# A Helical Minibinder Against RNA 2',3'-Cyclic Phosphodiesterase

The most distinctive residue of this site was an arginine on a strand of the target, flanked by lysines and lying close to the two histidines of the catalytic motifs. The target was RNA 2',3'-cyclic phosphodiesterase from Bacteroidales, and the binder was a minibinder of 67 residues with three helices. Everything reported here was computed: the structures were modelled, and each verdict came from a model's scoring of the predicted interface, not from a laboratory measurement.

Target sequence: MEKKRTFIAVDVIPNQKVVSLMDRLKVSHSLDKIKWVKPEIMHLTLFFLGDTRIDVLPDISQKLRKRLMNCSAFFLTLKGLGAFGRPMPKVIWVGVDFPEELKVLKDEIDDALLEFGFSDDKPNFNPHLTLGRVKFLHNYEKLKQEIKEYKGEVFQEIRVSSVVFYESVLRPEGPEYRELERFDLSNA

Starting design: MSPSEKAFDDLFFNTDDAVVSRVAQAFDRGKVPTSDPKGSPLAFMTPEQREAYLEEFRKYLGDEAVQ

Modelled complex:
């Protein structure tokens, strides 16, 4: 009955190149209706659990702790501008390269959570950094040109040294994220 | 605006980024028939398209969160 909405993520602190991209997009789309993500809450989601019974949270944390302690810290590359959604884009994002270390980390998380009855839609895991969500876009052609312009652009290299188990709490101004536990990777 | 339009807007702009991304990708894969790309965002969907979006949200948030 008592549940918390939870997910597992890597924190991302955007560098100046990502901030400048967002500033450019805010200007070029100033007449559009887009909700931009605040830099201080940016993250790469690895697994969205959703409603999770409070009484199983300690067991989930213990399993993750055991599994993730054997994953080494590594680097991710934030690369390329893209969008999801039809007929109009709904989400604007920066892409993430998918190195073997991230694949291993994702697999360990998936295997740990399967024991508790959580499964992810594995074929559709597309790592990305959400920049904003589109309510209304006057000129899709402009966004398509920007996506093409930034295709393959390297924005940032981030060091993944920990994974965070978050609670998501809905607020009138958007979700508030509360850390349930942080798991340091080896060689962090 | 209609109750279903408000319900959709509330979900789309107030839920987690991960859920929104999964819903948007489901639409990229053709889960819901879509018209011409000039079709506008949420306010111009047919009632059937809007309900299809709400059903995708239910998969990730449960029935209680999608009202």
């Amino acid at each position: 009955m008592e549940k918390k909405r939870t997910f597992i993520a890597v924190d991302v602190i955007p560098n100046q190149k990502v901030v400048s991209l967002m500033d450019r997009l805010k200007v070029s789309h100033s007449l559009d209706k887009i909700k931009w993500v605040k830099p201080e809450i940016m993250h790469l989601t690895l697994f969205f659990l959703g409603d999770t019974r409070i009484d199983v949270l300690p067991d989930i944390s213990q399993k993750l702790r055991k599994r993730l302690m054997n994953c080494s810290a590594f680097f991710l590359t934030l690369k390329g501008l893209g969008a999801f959604g039809r007929p109009m884009p709904k989400v604007i994002w920066v892409g993430v390269d998918f190195p073997e270390e991230l694949k291993v980390l994702k697999d360990e998380i998936d295997d740990a959570l399967l024991e508790f009855g959580f499964s992810d839609d594995k074929p559709n895991f597309n790592p990305h950094l959400t920049l904003g969500r589109v309510k209304f876009l006057h000129n899709y052609e402009k966004l398509k040109q920007e996506i093409k312009e930034y295709k393959g652009e390297v924005f940032q290299e981030i060091r993944v040294s920990s994974v965070v188990f978050y609670e998501s709490v809905l607020r009138p101004e958007g979700p508030e994220y509360r850390e349930l536990e942080r798991f340091d990777l080896s060689n962090a | 605006m209609s109750p279903s339009e408000k319900a959709f807007d509330d979900l789309f702009f107030n839920t987690d980024d991960a859920v929104v991304s999964r819903v948007a990708q489901a639409f990229d894969r053709g889960k819901v028939p879509t018209s011409d790309p000039k079709g506008s965002p949420l306010a111009f969907m047919t009632p059937e398209q809007r309900e299809a979006y709400l059903e995708e949200f239910r998969k990730y948030l449960g029935d209680e969160a999608v009202q």

That arginine was the target's Arg133. In the starting model, the binder met it with Phe12 and Phe13 of helix 1, the backbone of Thr15, and Asp17 and Val20 of helix 2. Around it, the binder's Asp9 paired with the target's Lys135 and its Asp16 with Arg5, while further along helix 2 Ser21, Ala24, Gln25 and Asp28 lined the target's Phe84. The starting design served as the first reference.

1. By the model's reckoning, the Phe12Pro + Phe13Arg + Arg29His variant was a far weaker binder than the reference. In helix 1, Phe12 had packed against the target's Lys90 and Arg133, and Phe13 against Lys35, Arg133, Val134 and Lys135; both also made backbone hydrogen bonds, to Arg133 and Lys35 respectively. Arg29, in helix 2, had packed against Asn124. With the mutations, the model could not place the three residues with confidence. Bringing an arginine to so basic a patch probably invited repulsion, but the three changes came together and their shares cannot be separated. The reference stayed as it was.

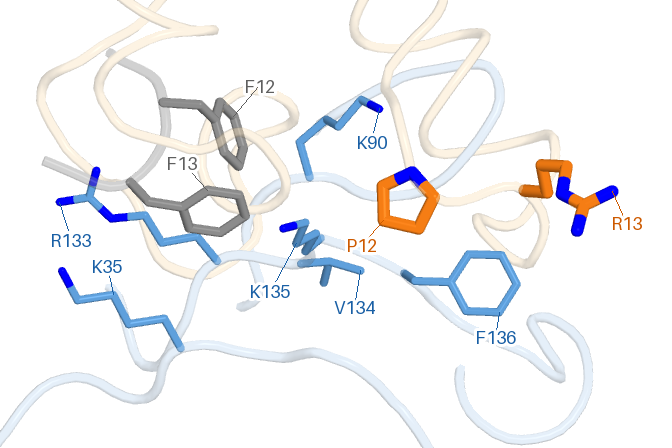
Phe12Pro and Phe13Arg, laid onto the earlier design's pose, with the old side chains gray, the new ones orange and the target's Lys35, Lys90, Arg133, Val134, Lys135 and Phe136 blue. These views use one predicted model apiece and draw its polar contacts as dashes; the text follows the consensus of the predictions, so the two can differ.

2. With Asp28Gly, the binder likely ranked alongside the reference. Asp28, in helix 2, had packed against the target's Phe84 and Gly85, and its side chain had hydrogen-bonded to the backbone of Gly85. Glycine, having no side chain to offer, kept only a slight contact with Arg86. The inference is that the aspartate's contacts added little to the prediction in this context. The mutation was not carried forward.

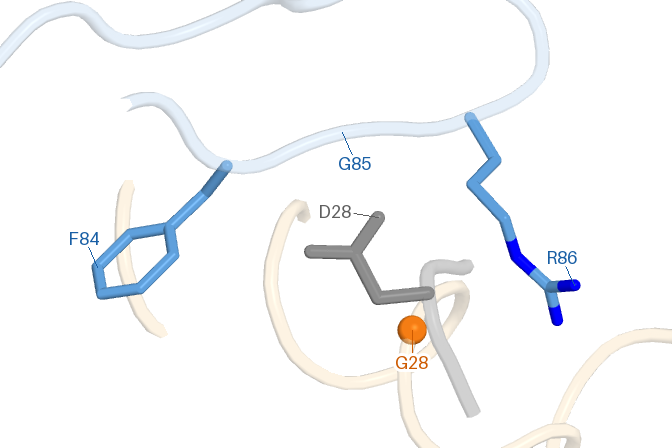
Asp28Gly beside the target's Phe84, Gly85 and Arg86.

3. With the starting design as the baseline, Leu61Phe was predicted to raise affinity for the target. Leu61, in helix 3, had packed against the target's Phe48; the binder's pose shifted, and Phe61 lay against Arg86 instead. Elsewhere, the Thr15 side chain gained a hydrogen bond to Arg5, the Asp28 backbone one to Arg86, and Tyr60 a contact with Pro87. In exchange, the Phe13 backbone bond to Lys35, the packing of Ala18 on Thr45 and the Tyr53 bond to the backbone of Arg86 were lost. An aromatic ring is a good partner for an arginine's cation, which may be part of the reason. This variant became the new reference.

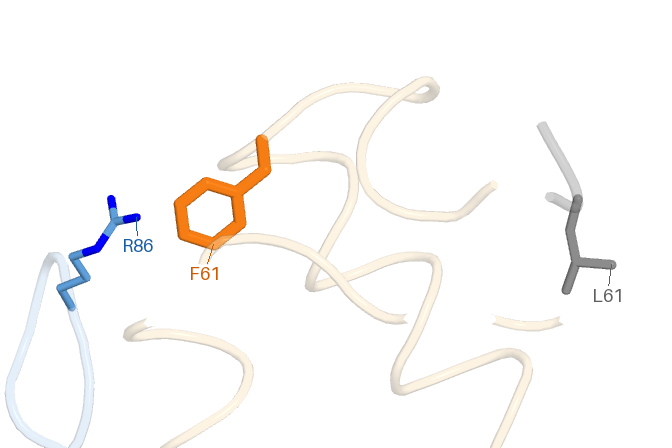
Leu61Phe, with the old binder laid onto the new pose, beside the target's Arg86.

4. As long as Tyr60Leu was included, the binder was expected to track the reference closely. Tyr60, in helix 3, had rested on the target's Pro87, and Leu60 did the same. The Thr15 hydrogen bond to Arg5 disappeared. Pro87 seemingly asked only for a nonpolar surface, which either side chain could supply. The reference was kept.

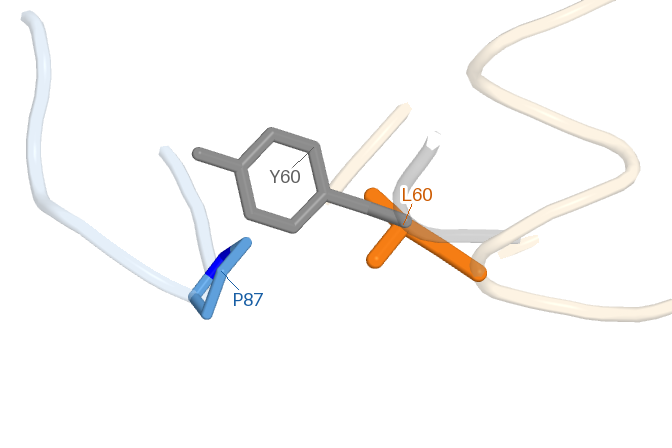
Tyr60Leu beside the target's Pro87.

5. The predicted outcome of Ser21Tyr for engagement of the target was no change. Ser21, in helix 2, had packed against the target's Phe84 and hydrogen-bonded to His128. Tyr21 covered more ground, touching Phe84, Trp93, Asn126 and His128, but without that hydrogen bond. The backbones of Phe13 and Arg29 gained bonds to Lys35 and Arg86, while Asp28 lost its packing on Gly85. The wider aromatic contact may simply have offset the lost polar one. The reference remained in place.

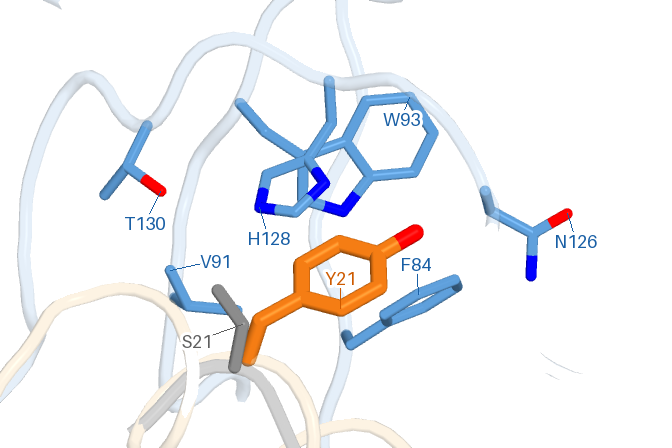
Ser21Tyr beside the target's Phe84, Val91, Trp93, Asn126, His128 and Thr130.

6. By the model's reckoning, the Phe12Met + Phe13Leu + Ala24Leu variant was a weaker binder than the reference. Met12 kept the backbone hydrogen bond to the target's Arg133 but lost the packing on Lys90 and Arg133; Leu13 kept Arg133 and Lys135 but lost Lys35 and Val134. In helix 2, residue 24 still met Phe84 but exchanged Val91 for Gly85 and Lys90. Asn14 gained contacts with Lys35 and Gly174, and Asp17 one with Thr130, whereas Val20 left Arg133 and Ser21 lost both Phe84 and His128. Replacing two aromatic rings among cationic side chains is a plausible cause, though Ala24Leu may have contributed. None of the three was carried forward.

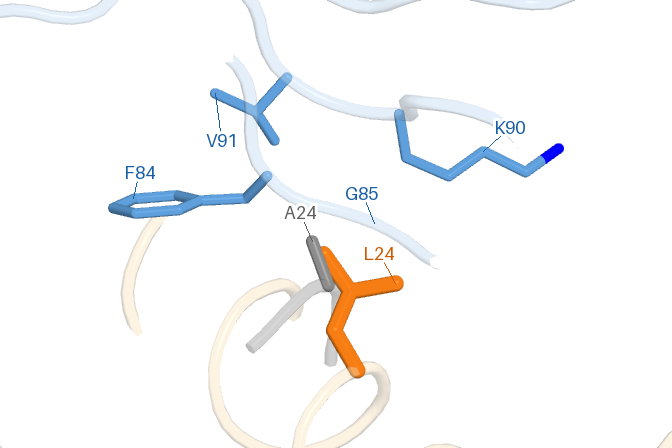
Ala24Leu beside the target's Phe84, Gly85, Lys90 and Val91.

7. With Asp9Val, the binder likely ranked alongside the reference. Asp9, in helix 1, had formed a salt bridge with the target's Lys135; Val9 packed against the same lysine without any charge pairing. Contact with the nonpolar part of the lysine chain may have made up for the lost salt bridge. The reference was unchanged.

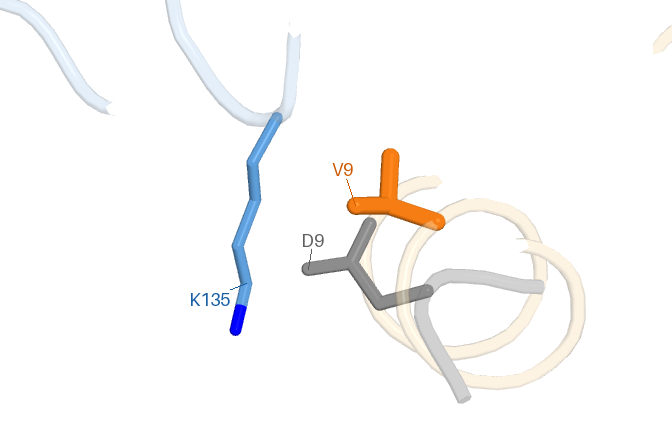
Asp9Val beside the target's Lys135.

8. With the reference as the baseline, Asp16Val was predicted to lower affinity for the target greatly. Asp16, in the loop between helices 1 and 2, had formed a salt bridge with the target's Arg5, hydrogen-bonded to Ser168 and packed against Phe48. Once it was valine, the residue could no longer be placed reliably. Valine can neither balance the arginine's charge nor hydrogen-bond through its side chain, which probably accounts for much of the loss. The reference kept its aspartate.

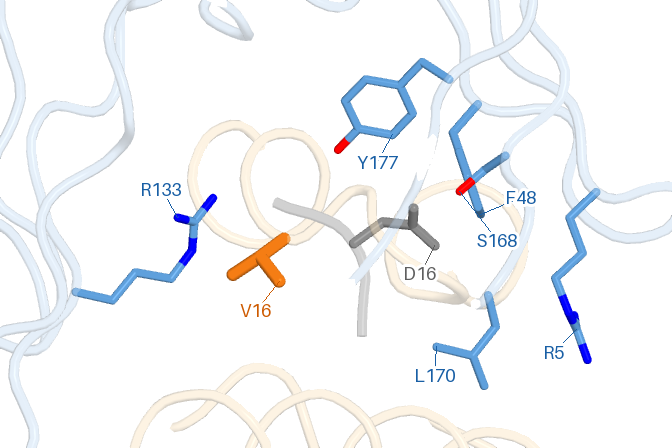
Asp16Val beside the target's Arg5, Phe48, Arg133, Ser168, Leu170 and Tyr177.

9. As long as Thr15Trp + Val20Tyr + Phe61Lys was included, the binder was expected to underperform the reference by a wide margin. Trp15 kept the backbone hydrogen bond to the target's Arg133 but lost the side-chain bond to Arg5. Tyr20 spread over Lys90, Val91 and Arg133, where Val20 had met only Arg133. Lys61 held no lasting contact, though Phe61 had packed against Arg86. Ala18, Asp28 and Lys38 gained contacts with Thr45, the backbone of Arg86 and Ser119, while Phe12 lost Lys90 and Ser21 lost Phe84. A lysine facing Arg86 sets like charges together, a likely handicap, but the trio does not show which mutation did the harm. The reference stood.

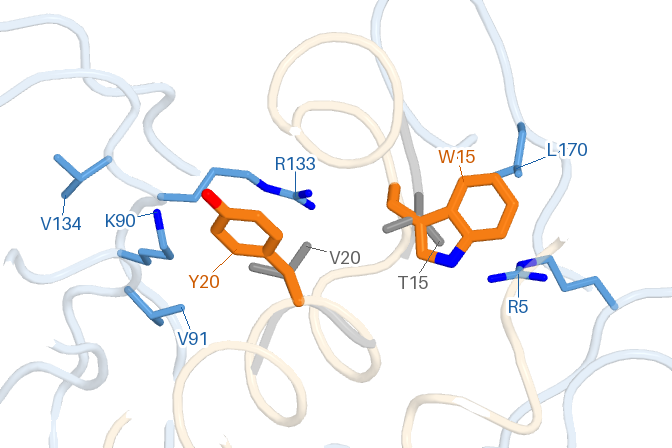
Thr15Trp and Val20Tyr beside the target's Arg5, Lys90, Val91, Arg133, Val134 and Leu170.

10. The predicted outcome of Arg29Asp for engagement of the target was no change. Arg29, in helix 2, had only grazed the target's Arg86 and Asn124, and Asp29 only grazed Arg86. Ala18 regained its packing on Thr45. A residue so lightly engaged probably had little to lose here. The reference kept Arg29.

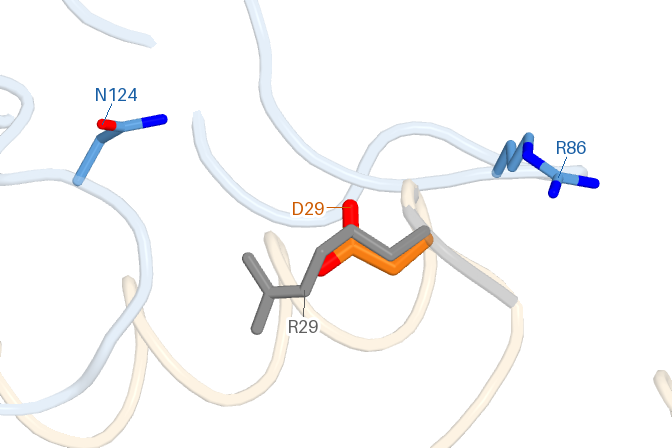
Arg29Asp beside the target's Arg86 and Asn124.

11. By the model's reckoning, the Phe44Asn variant was a weaker binder than the reference. Phe44, in the loop before helix 3, had packed against the target's Phe48 and Gly50; Asn44 reached only Phe48. A small polar amide is a poorer match than an aromatic ring for a phenylalanine, which likely explains the result. Phe44 was retained.

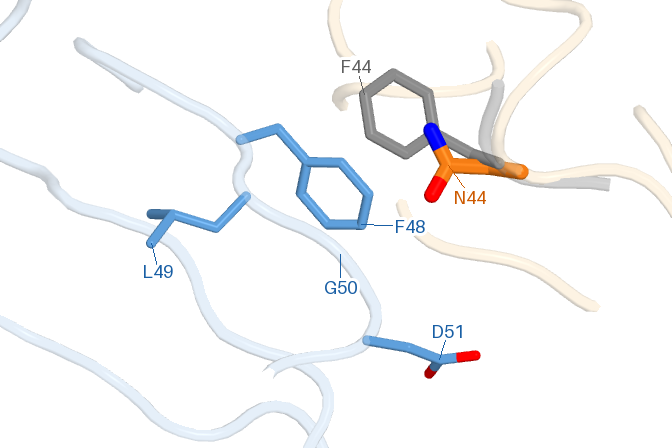
Phe44Asn beside the target's Phe48, Leu49, Gly50 and Asp51.

12. With Thr15Gly, the binder likely ranked alongside the reference. The side-chain hydrogen bond from Thr15 to the target's Arg5 was lost, but the backbone bond to Arg133 remained. The Phe13 backbone regained its bond to Lys35, and Ser21 lost its packing on Phe84. The threonine side chain therefore seemed dispensable. The reference did not change.

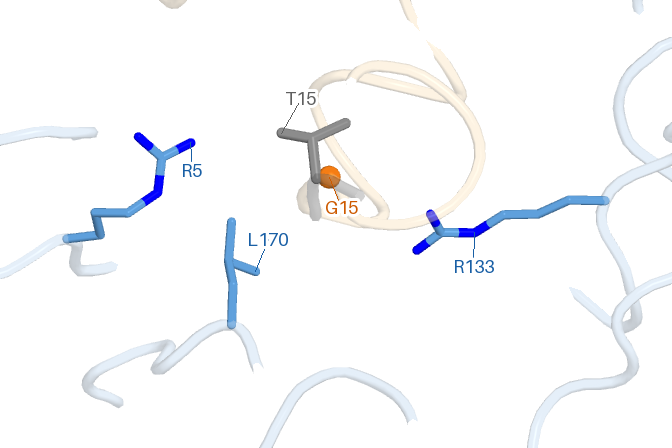
Thr15Gly beside the target's Arg5, Arg133 and Leu170.

13. With the reference as the baseline, Val20Ala was predicted to raise affinity for the target. Residue 20, in helix 2, packed against the target's Arg133 both before and after. Phe12 gained a contact with Val91, the Phe13 backbone a bond to Lys35, and Asp16 packing on Arg5. A smaller side chain may have let its neighbours settle more closely. This variant, carrying Leu61Phe and Val20Ala, became the new reference.

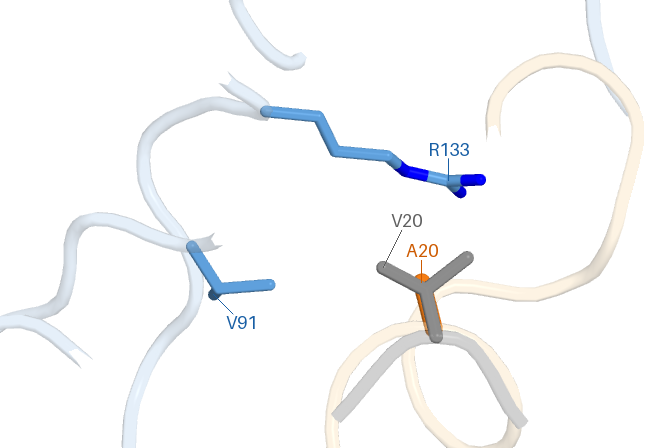
Val20Ala beside the target's Val91 and Arg133.

14. As long as Phe8Trp was included on its own, the binder was expected to underperform the reference. Residue 8, in helix 1, made only a slight contact with the target's Lys90 before and after the mutation. The contacts do not explain the loss. Phe8 was kept.

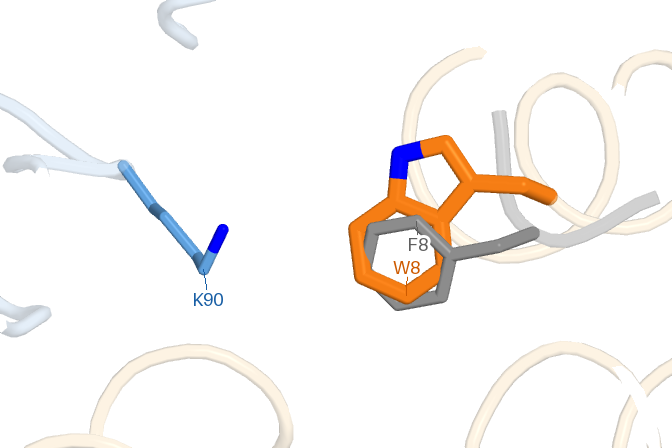
Phe8Trp beside the target's Lys90.

15. The predicted outcome of Arg29Asp, now tried alongside Val20Ala, was a loss for engagement of the target. Both arginine and aspartate only brushed the target's Arg86 and Asn124, so the contacts give no reason. The same mutation had been neutral before Val20Ala was present, which suggests that its effect depended on context. Arg29 stayed.

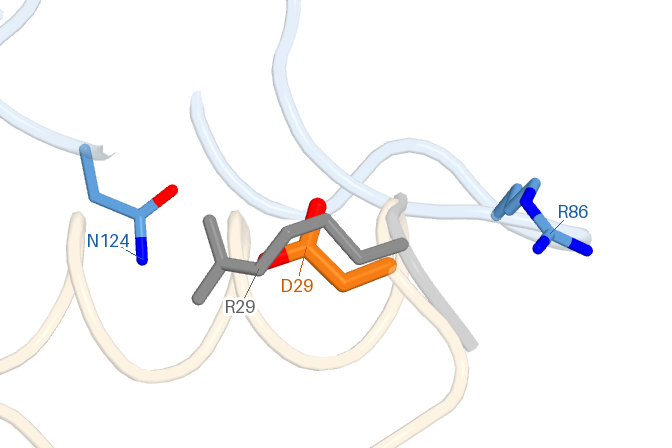
Arg29Asp, in the later reference, beside the target's Arg86 and Asn124.

16. By the model's reckoning, the Phe8Trp + Thr15Ile + Tyr53Phe variant was a stronger binder than the reference. Trp8 now packed fully against the target's Lys90. Ile15 gave up the side-chain bond to Arg5 but kept the backbone bond to Arg133, and residue 53, in helix 3, had no lasting contact in either form. Asn14 gained packing on Pro172, and the backbones of Asp17 and Phe44 gained hydrogen bonds to Tyr177 and Arg5. The indole ring against a lysine's cation is a plausible contributor. Still, Phe8Trp alone had been predicted to weaken this same reference, so the gain belonged to the combination. All three mutations were carried forward.

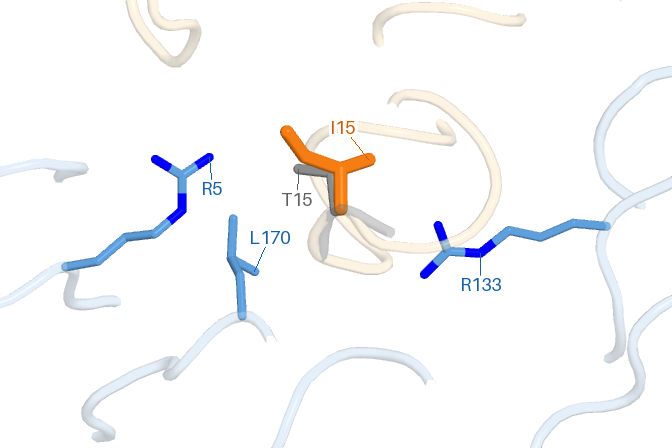
Thr15Ile beside the target's Arg5, Arg133 and Leu170.

17. With Asp9Phe + Ala20Ser + Asp28Pro, the binder likely ranked far below the reference. Asp9 had paired with the target's Lys135, Ala20 had packed against Arg133, and Asp28 had contacted Phe84, Gly85 and Arg86, partly through its own backbone. None of the three replacements could be positioned with confidence. Proline tends to disrupt a helix, a likely source of trouble in helix 2, but the variant does not isolate it. The reference was kept.

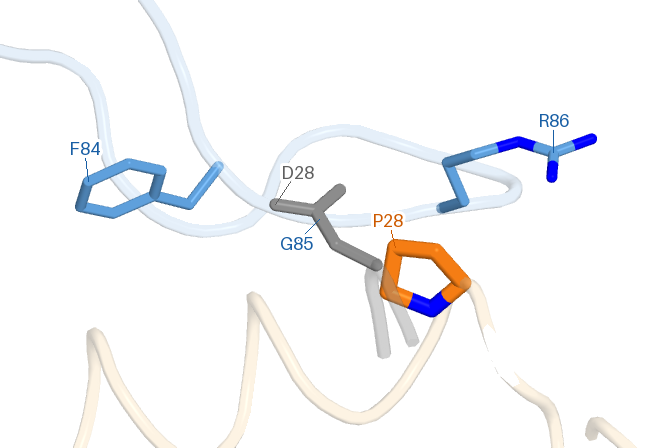
Asp28Pro beside the target's Phe84, Gly85 and Arg86.

18. With the reference as the baseline, Arg29Gln was predicted to lower affinity for the target greatly. Gln29 gained a hydrogen bond to the target's Asn124, Asp28 one to the backbone of Arg86, and Thr34 a contact with Pro87. Against this, Asn14 lost Pro172, Asp16 its packing on Arg5, and Phe44 its backbone bond to Arg5. Those distant losses may have mattered, but the contacts at residue 29 itself do not explain so large a drop. The reference was not replaced.

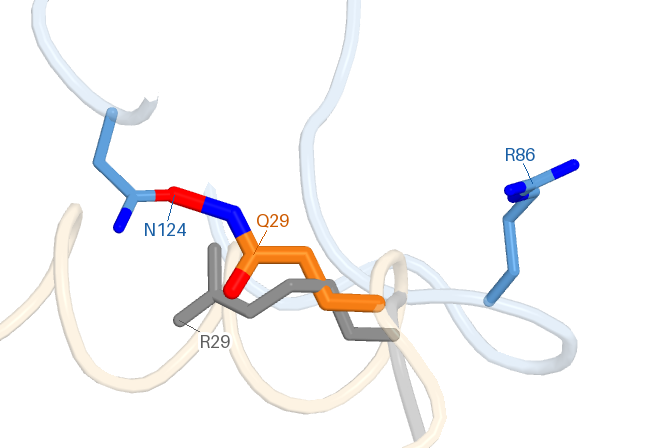
Arg29Gln beside the target's Arg86 and Asn124.

The best design overall was therefore the variant of the sixteenth paragraph, carrying Phe8Trp, Thr15Ile, Val20Ala, Tyr53Phe and Leu61Phe. It was predicted to be a far stronger binder than the starting design.

Final design: MSPSEKAWDDLFFNIDDAVASRVAQAFDRGKVPTSDPKGSPLAFMTPEQREAFLEEFRKYFGDEAVQ

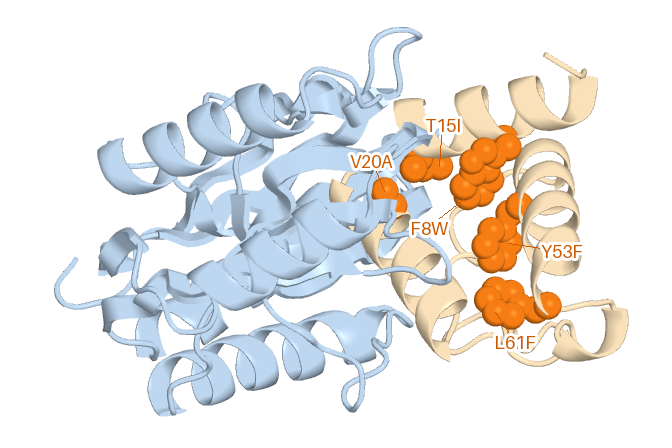
The whole final complex, with the target pale blue, the binder pale orange and the side chains that differ from the start shown as orange spheres.

What this target wanted, as far as the predictions show, was acid and aromatic surface set against its basic patch. The clearest requirement was an aspartate at position 16, facing Arg5 and Ser168. The predictions also favored phenylalanine at 44, against Phe48 and Gly50, and at 61, against Arg86. Phenylalanines at 12 and 13 appeared valuable among Lys35, Lys90, Arg133 and Lys135, although they were only ever replaced together with other residues. Position 20 favored a small alanine over valine. Tryptophan at 8 was favored only in company with Thr15Ile and Tyr53Phe.

Other positions were more forgiving. Position 15 tolerated glycine and accepted isoleucine within a favorable combination, its backbone bond to Arg133 persisting throughout. Valine at 9, tyrosine at 21, glycine at 28 and leucine at 60 were each neutral when tested singly in an earlier reference. Arginine at 29 was best left alone in the later designs, for reasons the contacts do not reveal. Asp17 and Arg22, which paired with Arg133 and Asp120 in the final model, were never tested.

The predictions counseled against losing the acid at 16 or the aromatic ring at 44. More tentatively, because the evidence came from combined mutations, they advised against placing new positive charge near the target's lysines and arginines, and against proline within the contacting helices.